Client: The target is a streptococcal pneumococcal-type histidine triad protein, possibly a single domain of it: MAEIDQEEGISAEQIVVNITEDGYVTSHGDHYHFYNGKVPFDALISQELIWTDATYQLDKADIVNEVEDGYIIKRQDAYYLYLREGSQKVRIRQ

The starting binder is this nanobody: DVQLQESGGGLVQAGGSLRLSCAASGSTVRFNLQGWWRQAPGKEREFVARIFRTGSTFLADSVKGRFTISIDSAENTLALQMNRLKPEDTAVYYCFAMGSSSYWGQGTQVTVSS

Co-folded model of the target and the binder:
């Protein structure tokens, strides 16, 4: 039971909840995982990281890397997901 | 450099309440994610709660319905309201804040007596 509960507690779905200069942080139930490097193209990303300021037009200089639903951008000491026009939000999670 | 400092810990009887606060000092830095972890003697650190800059929250199952996480806009401080405390909630509570970098506090002791 304890071993099965531990394996079930490490469910497969890891969701990026924060992005840093050198890496990113995923949430996996009540655990966090820290990774070096850029957010992978097929990463699951929290909807809370989506850039919402409509007055900003995407600037190529702000782009860190591309992901399936758009671009990771750096603005004002923080990192966000800028959704590509027409994105189906296939990798977005709550 | 940013430093996080917890306050509000202490000794409380079971069933009681405490409110923890976490203040950031140093450079003004934007955080996208803030929250709380705790560590009881002899146990590994345990996630308690997190709050995104948008106001969305997530709490561990063990504290849902009893704890509330918030950011006090007037003081711009992270808070954890802990109600109906149990002896099992006894731990050192640490705040964390994350943006382009991650920061951790020094911890504040919460002791819940029977």
């Amino acid at each position: 039971m304890a071993e099965i509960d531990q394996e079930e507690g490490i469910s497969a779905e890891q969701i990026v909840v924060n992005i840093t200069e050198d890496g990113y942080v995923t949430s996996h139930g009540d655990h966090y995982h820290f990774y070096n490097g850029k957010v992978p193209f097929d990463a699951l990303i929290s909807q809370e990281l989506i850039w919402t300021d409509a007055t900003y037009q995407l600037d190529k200089a702000d782009i860190v890397n591309e992901v399936e639903d758009g671009y990771i951008i750096k603005r004002q000491d923080a990192y966000y997901l800028y959704l590509r026009e027409g994105s189906q939000k296939v990798r977005i999670r709550q | 450099d940013v430093q996080l400092q917890e306050s509000g810990g202490g000794l409380v009887q079971a069933g009681g309440s405490l409110r923890l606060s976490c203040a950031a000092s140093g450079s003004t830095v934007r955080f996208n994610l803030q929250g709380w972890w705790r560590q009881a003697p002899g146990k590994e650190r345990e996630f308690v709660a997190r709050i995104f800059r948008t106001g969305s929250t997530f709490l561990a199952d063990s504290v849902k319905g009893r704890f509330t996480i918030s950011i006090d806009s007037a003081e711009n401080t992270l808070a954890l309201q802990m109600n109906r405390l149990k002896p099992e909630d006894t731990a050192v509570y640490y705040c964390f804040a994350m943006g382009s970098s991650s920061y951790w506090g020094q911890g504040t002791q919460v002791t819940v007596s029977s």

Where do they meet?

Consultant: The site is mostly strands and loops, including target V17, N18, Y32 and Q76 to Y80, with E48 and L49 on a helix. The binder's CDR1 lies by target V17, Q76 and Y79, CDR2 reaches S27, Y32 and E48, and CDR3 meets N18, E21, Y32 and F34. Framework W37 and F47 rest against target Y32 and D30, respectively. Numbering is sequential along each chain, with no antibody scheme. Every structure and outcome here comes from computational prediction, not from an assay.

Client: Call the best design at each point the parent. What does T to L at position 54 of the binder do?

Consultant: The predicted effect is negative. T54, in CDR2, hydrogen-bonds to target E48, and leucine has no hydroxyl to offer that carboxylate. That may be the cost, though the candidate has no reliable pose to confirm it.

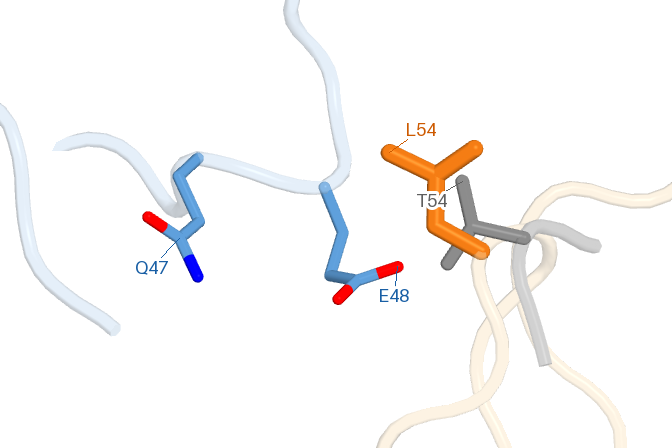
T to L at position 54 beside target Q47 and E48, with the old side chain gray, the new one orange and target residues blue. Throughout, dashed lines are the polar contacts of just the one model drawn; the text follows the consensus of the predictions, so the two can differ.

Client: What about S to D at position 56 with G to V at position 99?

Consultant: Together they are predicted to be negative. In the parent, S56 in CDR2 hydrogen-bonds to target E48, and the backbone of G99 in CDR3 bonds to target N18. Aspartate could repel the glutamate and valine could crowd the loop, but the pose is uncertain and the two changes cannot be separated.

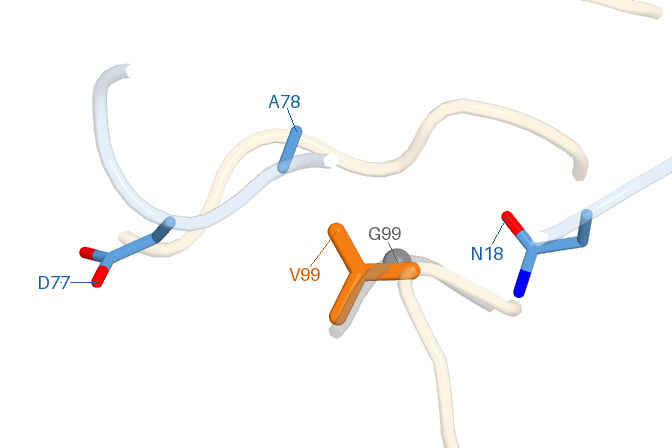
G to V at position 99, laid onto the parent's pose, with target N18, D77 and A78.

Client: And T to I at position 54?

Consultant: This also comes out negative. Isoleucine keeps threonine's branched shape without its hydroxyl. The candidate cannot be placed with confidence, but alongside leucine it suggests that the polar bond to target E48 matters.

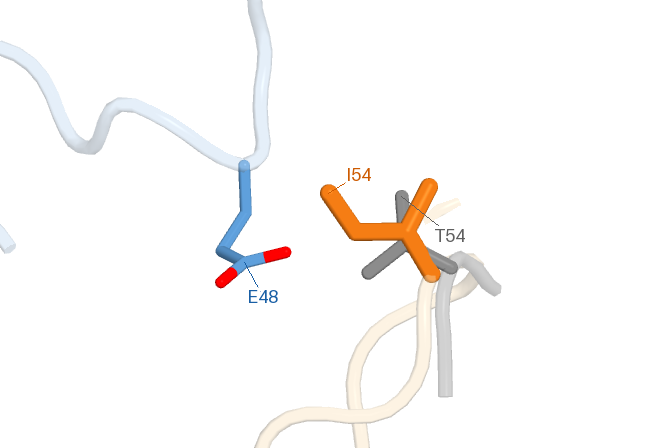
T to I at position 54, next to target E48.

Client: How does F to K at position 52 fare?

Consultant: Its predicted effect is strongly negative. The F52 ring in CDR2 lies against target V17 and E48. Lysine might seem a partner for that glutamate, yet no dependable pose emerges. A flexible, charged chain is probably a poor cover for the nonpolar valine.

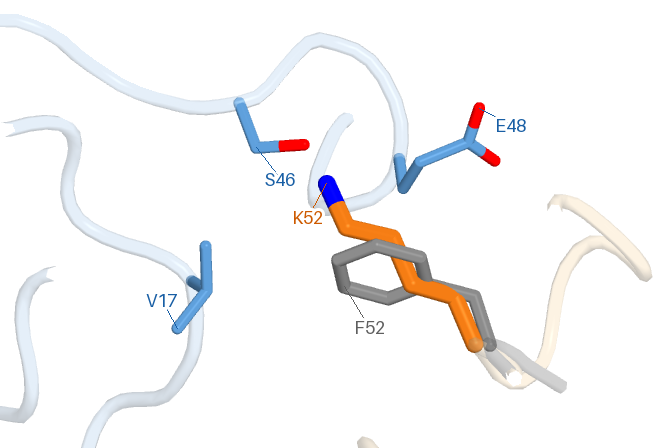
F to K at position 52, laid onto the parent's pose, with target V17, S46 and E48.

Client: What happens with R to M at position 50?

Consultant: The prediction is strongly negative. R50, in CDR2, hydrogen-bonds to target S27 and leans on target Y32. Methionine is long but lacks the flat, hydrogen-donating guanidinium group, a plausible loss, although its own placement is unresolved.

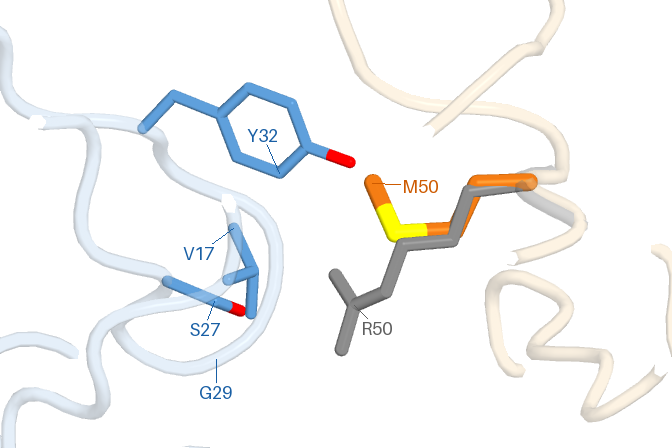
R to M at position 50, laid onto the parent's pose, with target S27, G29 and Y32.

Client: And R to I at position 30?

Consultant: The predicted effect is positive, and this candidate becomes the parent. R30, in CDR1, touches and hydrogen-bonds to target Q76, whereas I30 sits against target A78. A compact nonpolar contact may be worth more here than a hydrogen bond from a long, mobile side chain.

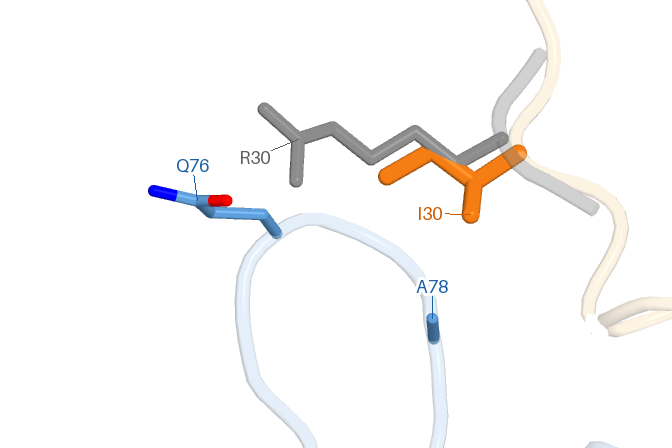
R to I at position 30, with target Q76 and A78.

Client: What does F to N at position 96 do?

Consultant: It has a large positive predicted effect, so N96 joins I30 in the parent. F96, in CDR3, touches target Y32 in the starting design, but has no stable target contact once I30 is present. Neither does asparagine, so the contacts do not explain the gain.

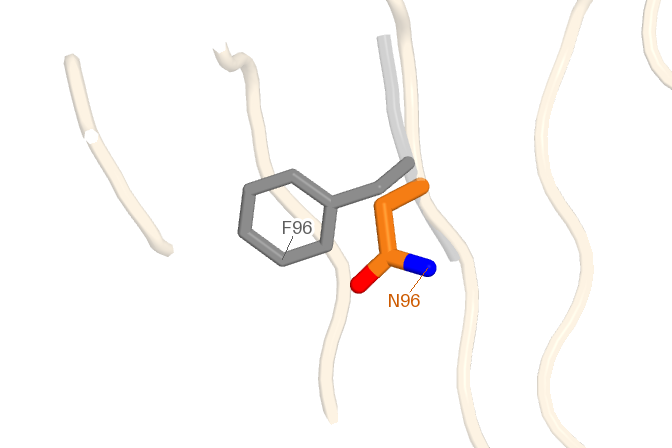
F to N at position 96, with no target residue close enough to draw.

Client: How about N to V at position 32 with G to S at position 99?

Consultant: That pair is predicted to be strongly negative. Binder N32, in CDR1, hydrogen-bonds to the backbone of target Y79, which a valine side chain cannot do. Serine might disturb the backbone bond from G99 to target N18. There is no trustworthy pose, and either change could be responsible.

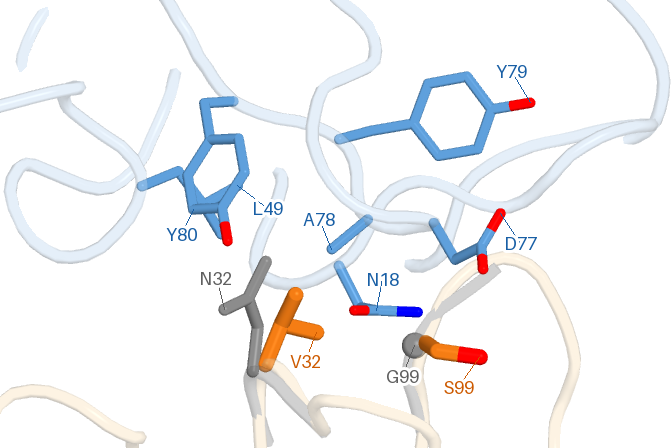
N to V at position 32 and G to S at position 99, laid onto the parent's pose, with target N18, D77 and Y79.

Client: What about L to I at position 33?

Consultant: The predicted effect is strongly negative. L33, in CDR1, nestles against target V17, N18 and Y32. Isoleucine keeps V17 and N18 but misses Y32, and binder S56 stops packing against target E48. Branching closer to the backbone seems to spoil the fit, even at the same size.

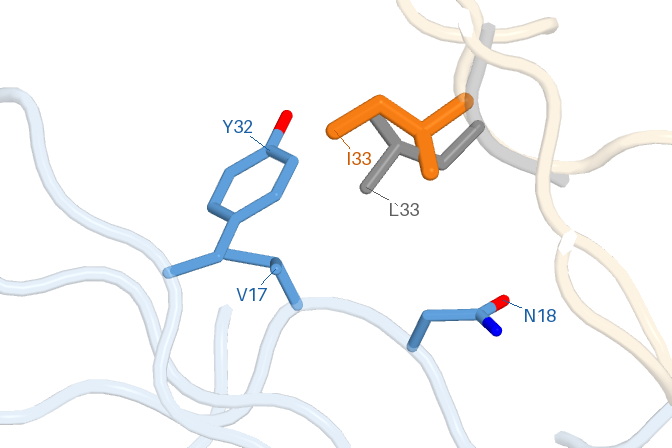
L to I at position 33, with target V17, N18 and Y32.

Client: And N to Q at position 32 with F to Y at position 58?

Consultant: The prediction is positive, and both changes pass into the parent. The longer Q32 keeps the bond to the target Y79 backbone and also reaches target L49. In CDR2, F58 only grazes target G29 and D30, while Y58, with its added hydroxyl, rests on G29 and hydrogen-bonds to D30. Binder R50 also gains a bond to the G29 backbone. Both changes look useful, but neither can be credited alone.

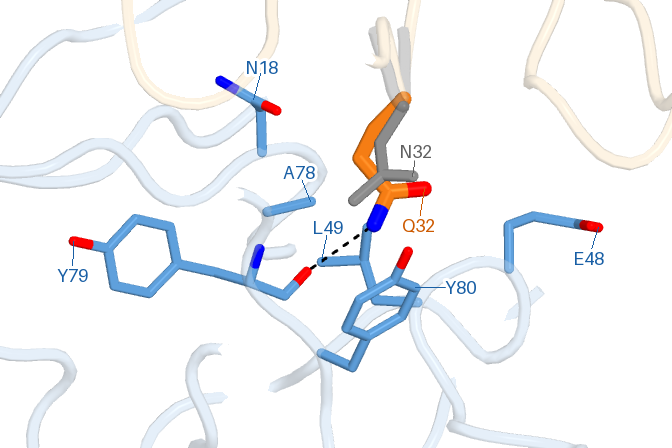
N to Q at position 32, with target residues including L49 and Y79.

Client: What follows from Y to I at position 58 with G to A at position 99?

Consultant: A large negative effect is predicted. I58 loses the tyrosine's hold on target G29 and D30, while A99 keeps the backbone bond to target N18. Some contacts form elsewhere, but binder I30, Q32 and L33 let go of target A78, L49 and Y32, respectively. Either change could drive that rearrangement.

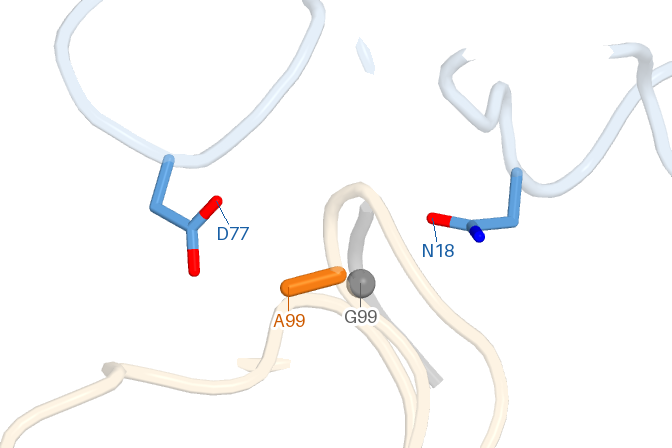
G to A at position 99, with target N18 and D77.

Client: How about R to K at position 53 with G to H at position 99?

Consultant: This candidate is strongly negative in the prediction. In CDR2, K53 hydrogen-bonds to target Y80, which R53 only brushes in the parent. H99 keeps the bond to target N18 and adds bonds to target D77. However, binder I30 leaves target A78, Q32 leaves target L49, and R50 loses its bond to target G29. The new bonds apparently fail to repay those losses.

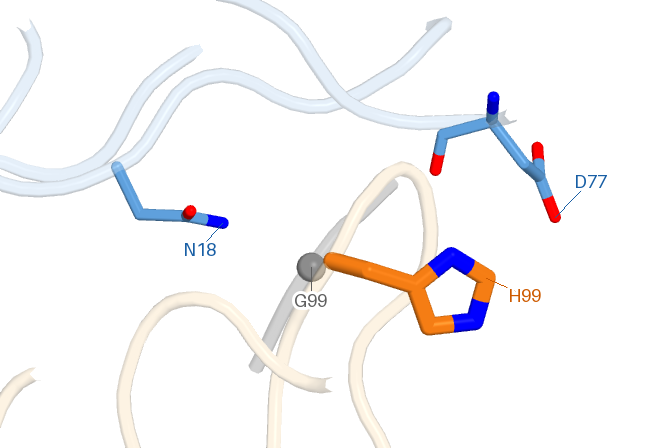
G to H at position 99, with target N18 and D77.

Client: And N to W at position 96?

Consultant: The predicted effect is negative. Tryptophan presses on target Y32, which N96 hardly reaches. Binder F47 and Y58 gain packing too, but L33 and R50 lose theirs on target Y32, and R50's bond to target G29 goes. The bulky ring may displace better partners for that tyrosine.

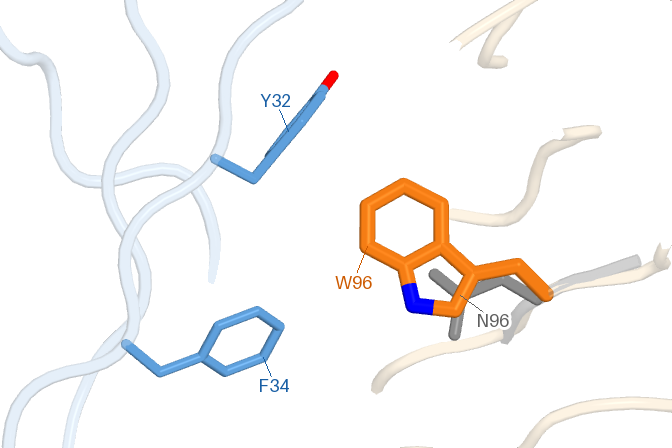
N to W at position 96, with target Y32 and F34.

Client: What does L to Y at position 33 do?

Consultant: It comes out strongly negative. The parent's L33 fits against target V17 and Y32, and the candidate has no reliable pose. Tyrosine is probably too large or polar, and with the isoleucine result this points to a need for leucine's particular shape.

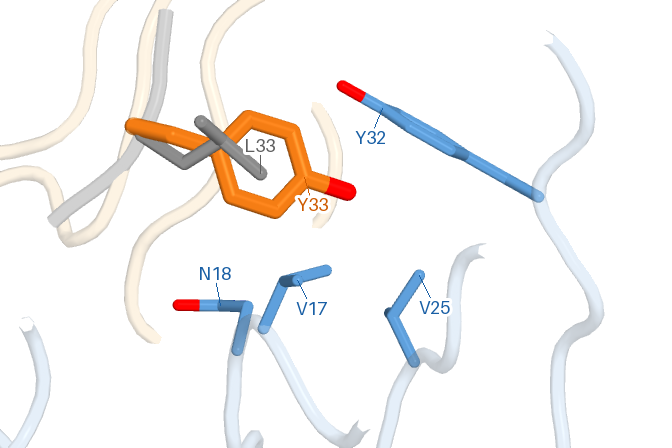
L to Y at position 33, laid onto the parent's pose, with target V17, N18, V25 and Y32.

Client: What about Q to L at position 32?

Consultant: Here too the predicted effect is strongly negative. Leucine could in principle suit target L49, but it lacks the amide that Q32 offers the target Y79 backbone. That is a likely cause, though the new contacts are too uncertain to read.

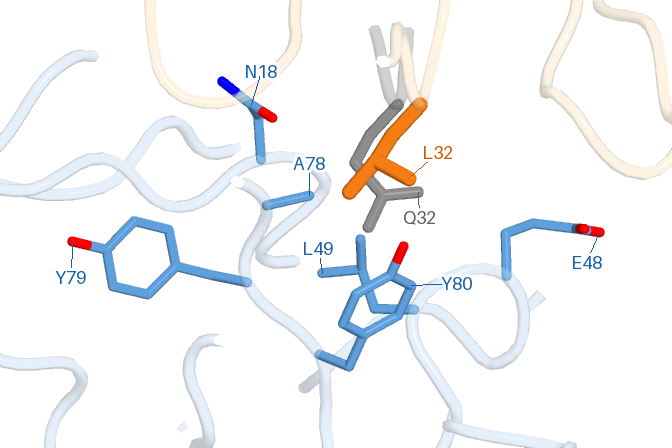
Q to L at position 32, with target residues including L49, A78 and Y79.

Client: And G to K at position 99?

Consultant: The predicted effect is large and negative. K99 retains the backbone bond to target N18, bonds to the target Q76 backbone and lies along target D77 and A78. Despite further gains nearby, binder I30, Q32 and R50 lose target A78, L49 and G29, respectively, just as in the histidine candidate. Since this change comes alone, it suggests that a long side chain here shifts the wider interface.

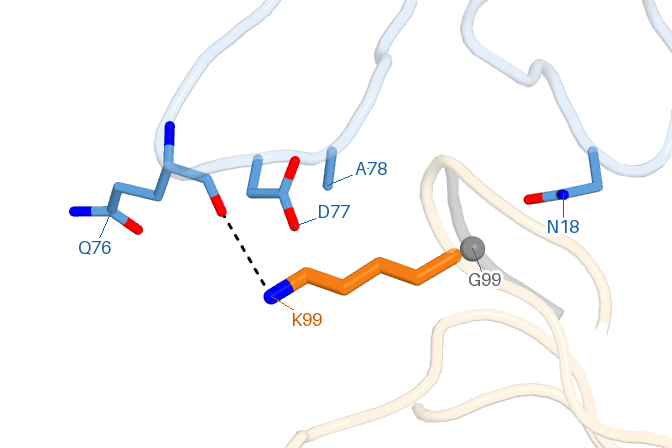
G to K at position 99, with target N18, Q76, D77 and A78.

Client: How does R to W at position 50 with S to F at position 56 fare?

Consultant: The pair is predicted to be strongly negative. W50 contacts target V17, S27 and Y32 but lacks arginine's bond to the target G29 backbone. F56 still touches target E48, without serine's hydrogen bond. Aromatic bulk seems a poor substitute for these polar contacts, though each change's share is unknown.

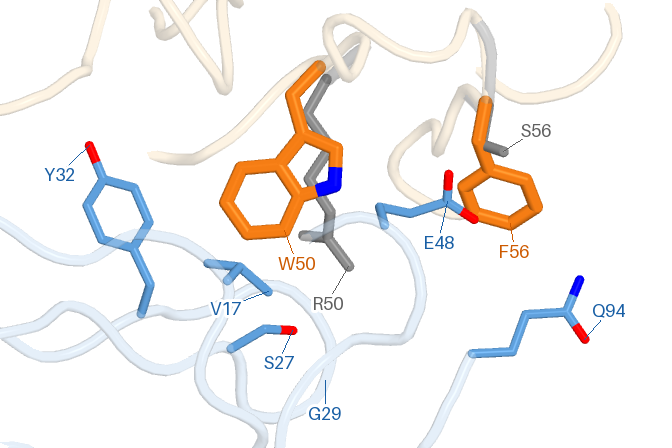
R to W at position 50 and S to F at position 56, with target V17, S27, Y32 and E48.

Client: What happens with I to Y at position 30?

Consultant: The prediction is negative. Y30 stays on target A78 and adds a hydrogen bond to target Y80. Meanwhile binder L33 loses target Y32, S100 loses target Y79, and R50 switches from target G29 to S27. The larger ring may buy its local gain at the expense of fit elsewhere.

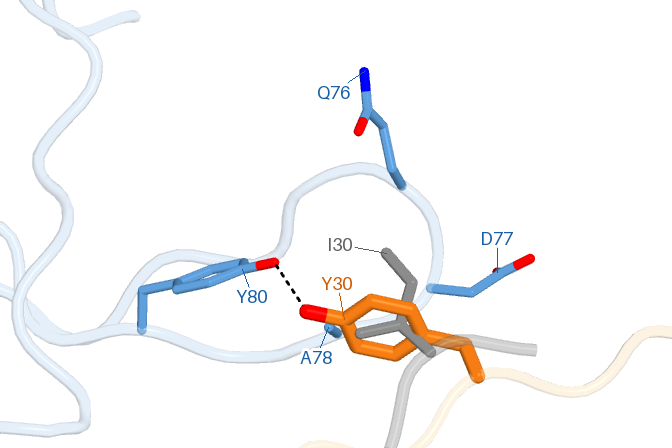
I to Y at position 30, with target Q76, D77, A78 and Y80.

Client: And Q to V at position 32?

Consultant: Its predicted effect is negative. Valine only skims target V17, N18, L49 and A78, and the bond to the target Y79 backbone is gone. Together with leucine, it suggests that this position needs a side chain able to hydrogen-bond.

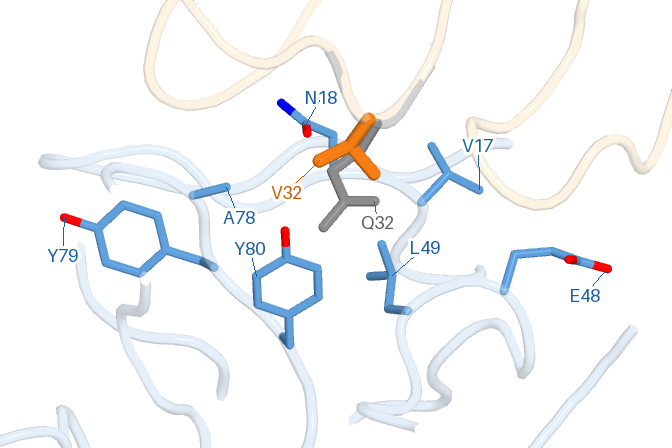
Q to V at position 32, with target V17, N18, L49, A78 and Y79.

Client: Which design is best overall?

Consultant: The one carrying R to I at position 30, N to Q at position 32, F to Y at position 58 and F to N at position 96. Against the start, the predicted effect is strongly positive, and the interface is modelled with confidence. Its sequence is: DVQLQESGGGLVQAGGSLRLSCAASGSTVIFQLQGWWRQAPGKEREFVARIFRTGSTYLADSVKGRFTISIDSAENTLALQMNRLKPEDTAVYYCNAMGSSSYWGQGTQVTVSS

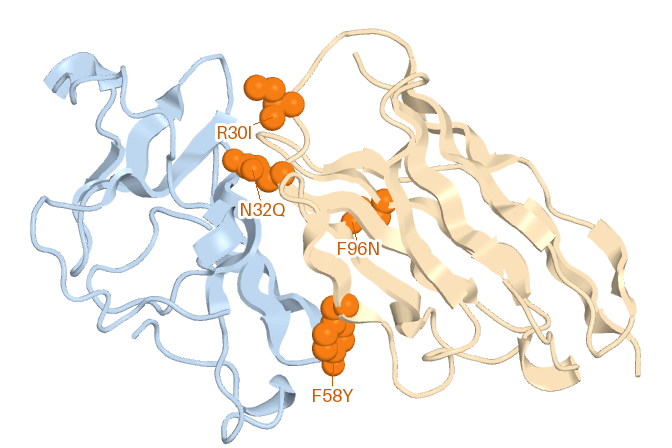
The final complex, with the target pale blue, the binder pale orange and side chains that differ from the start as orange spheres.

Client: So what does this target want from a binder?

Consultant: The predictions favor a closely fitted nonpolar center over target V17 and Y32, supplied by binder L33, W37, F52 and M98, although W37 and M98 are never varied. Around it they favor specific polar partners: small hydroxyl side chains at 54 and 56 for target E48, arginine at 50 for target G29 and Y32, tyrosine at 58 for target D30, and an amide at 32 for the target Y79 backbone. They also favor isoleucine at 30 against target A78, asparagine over large aromatics at 96, and glycine at 99, whose backbone meets target N18.

They disfavor replacing those polar partners with nonpolar groups, reshaping L33, putting lysine at 52 or adding bulk at 99. A new local contact is no guarantee of stronger predicted binding when established contacts elsewhere are lost.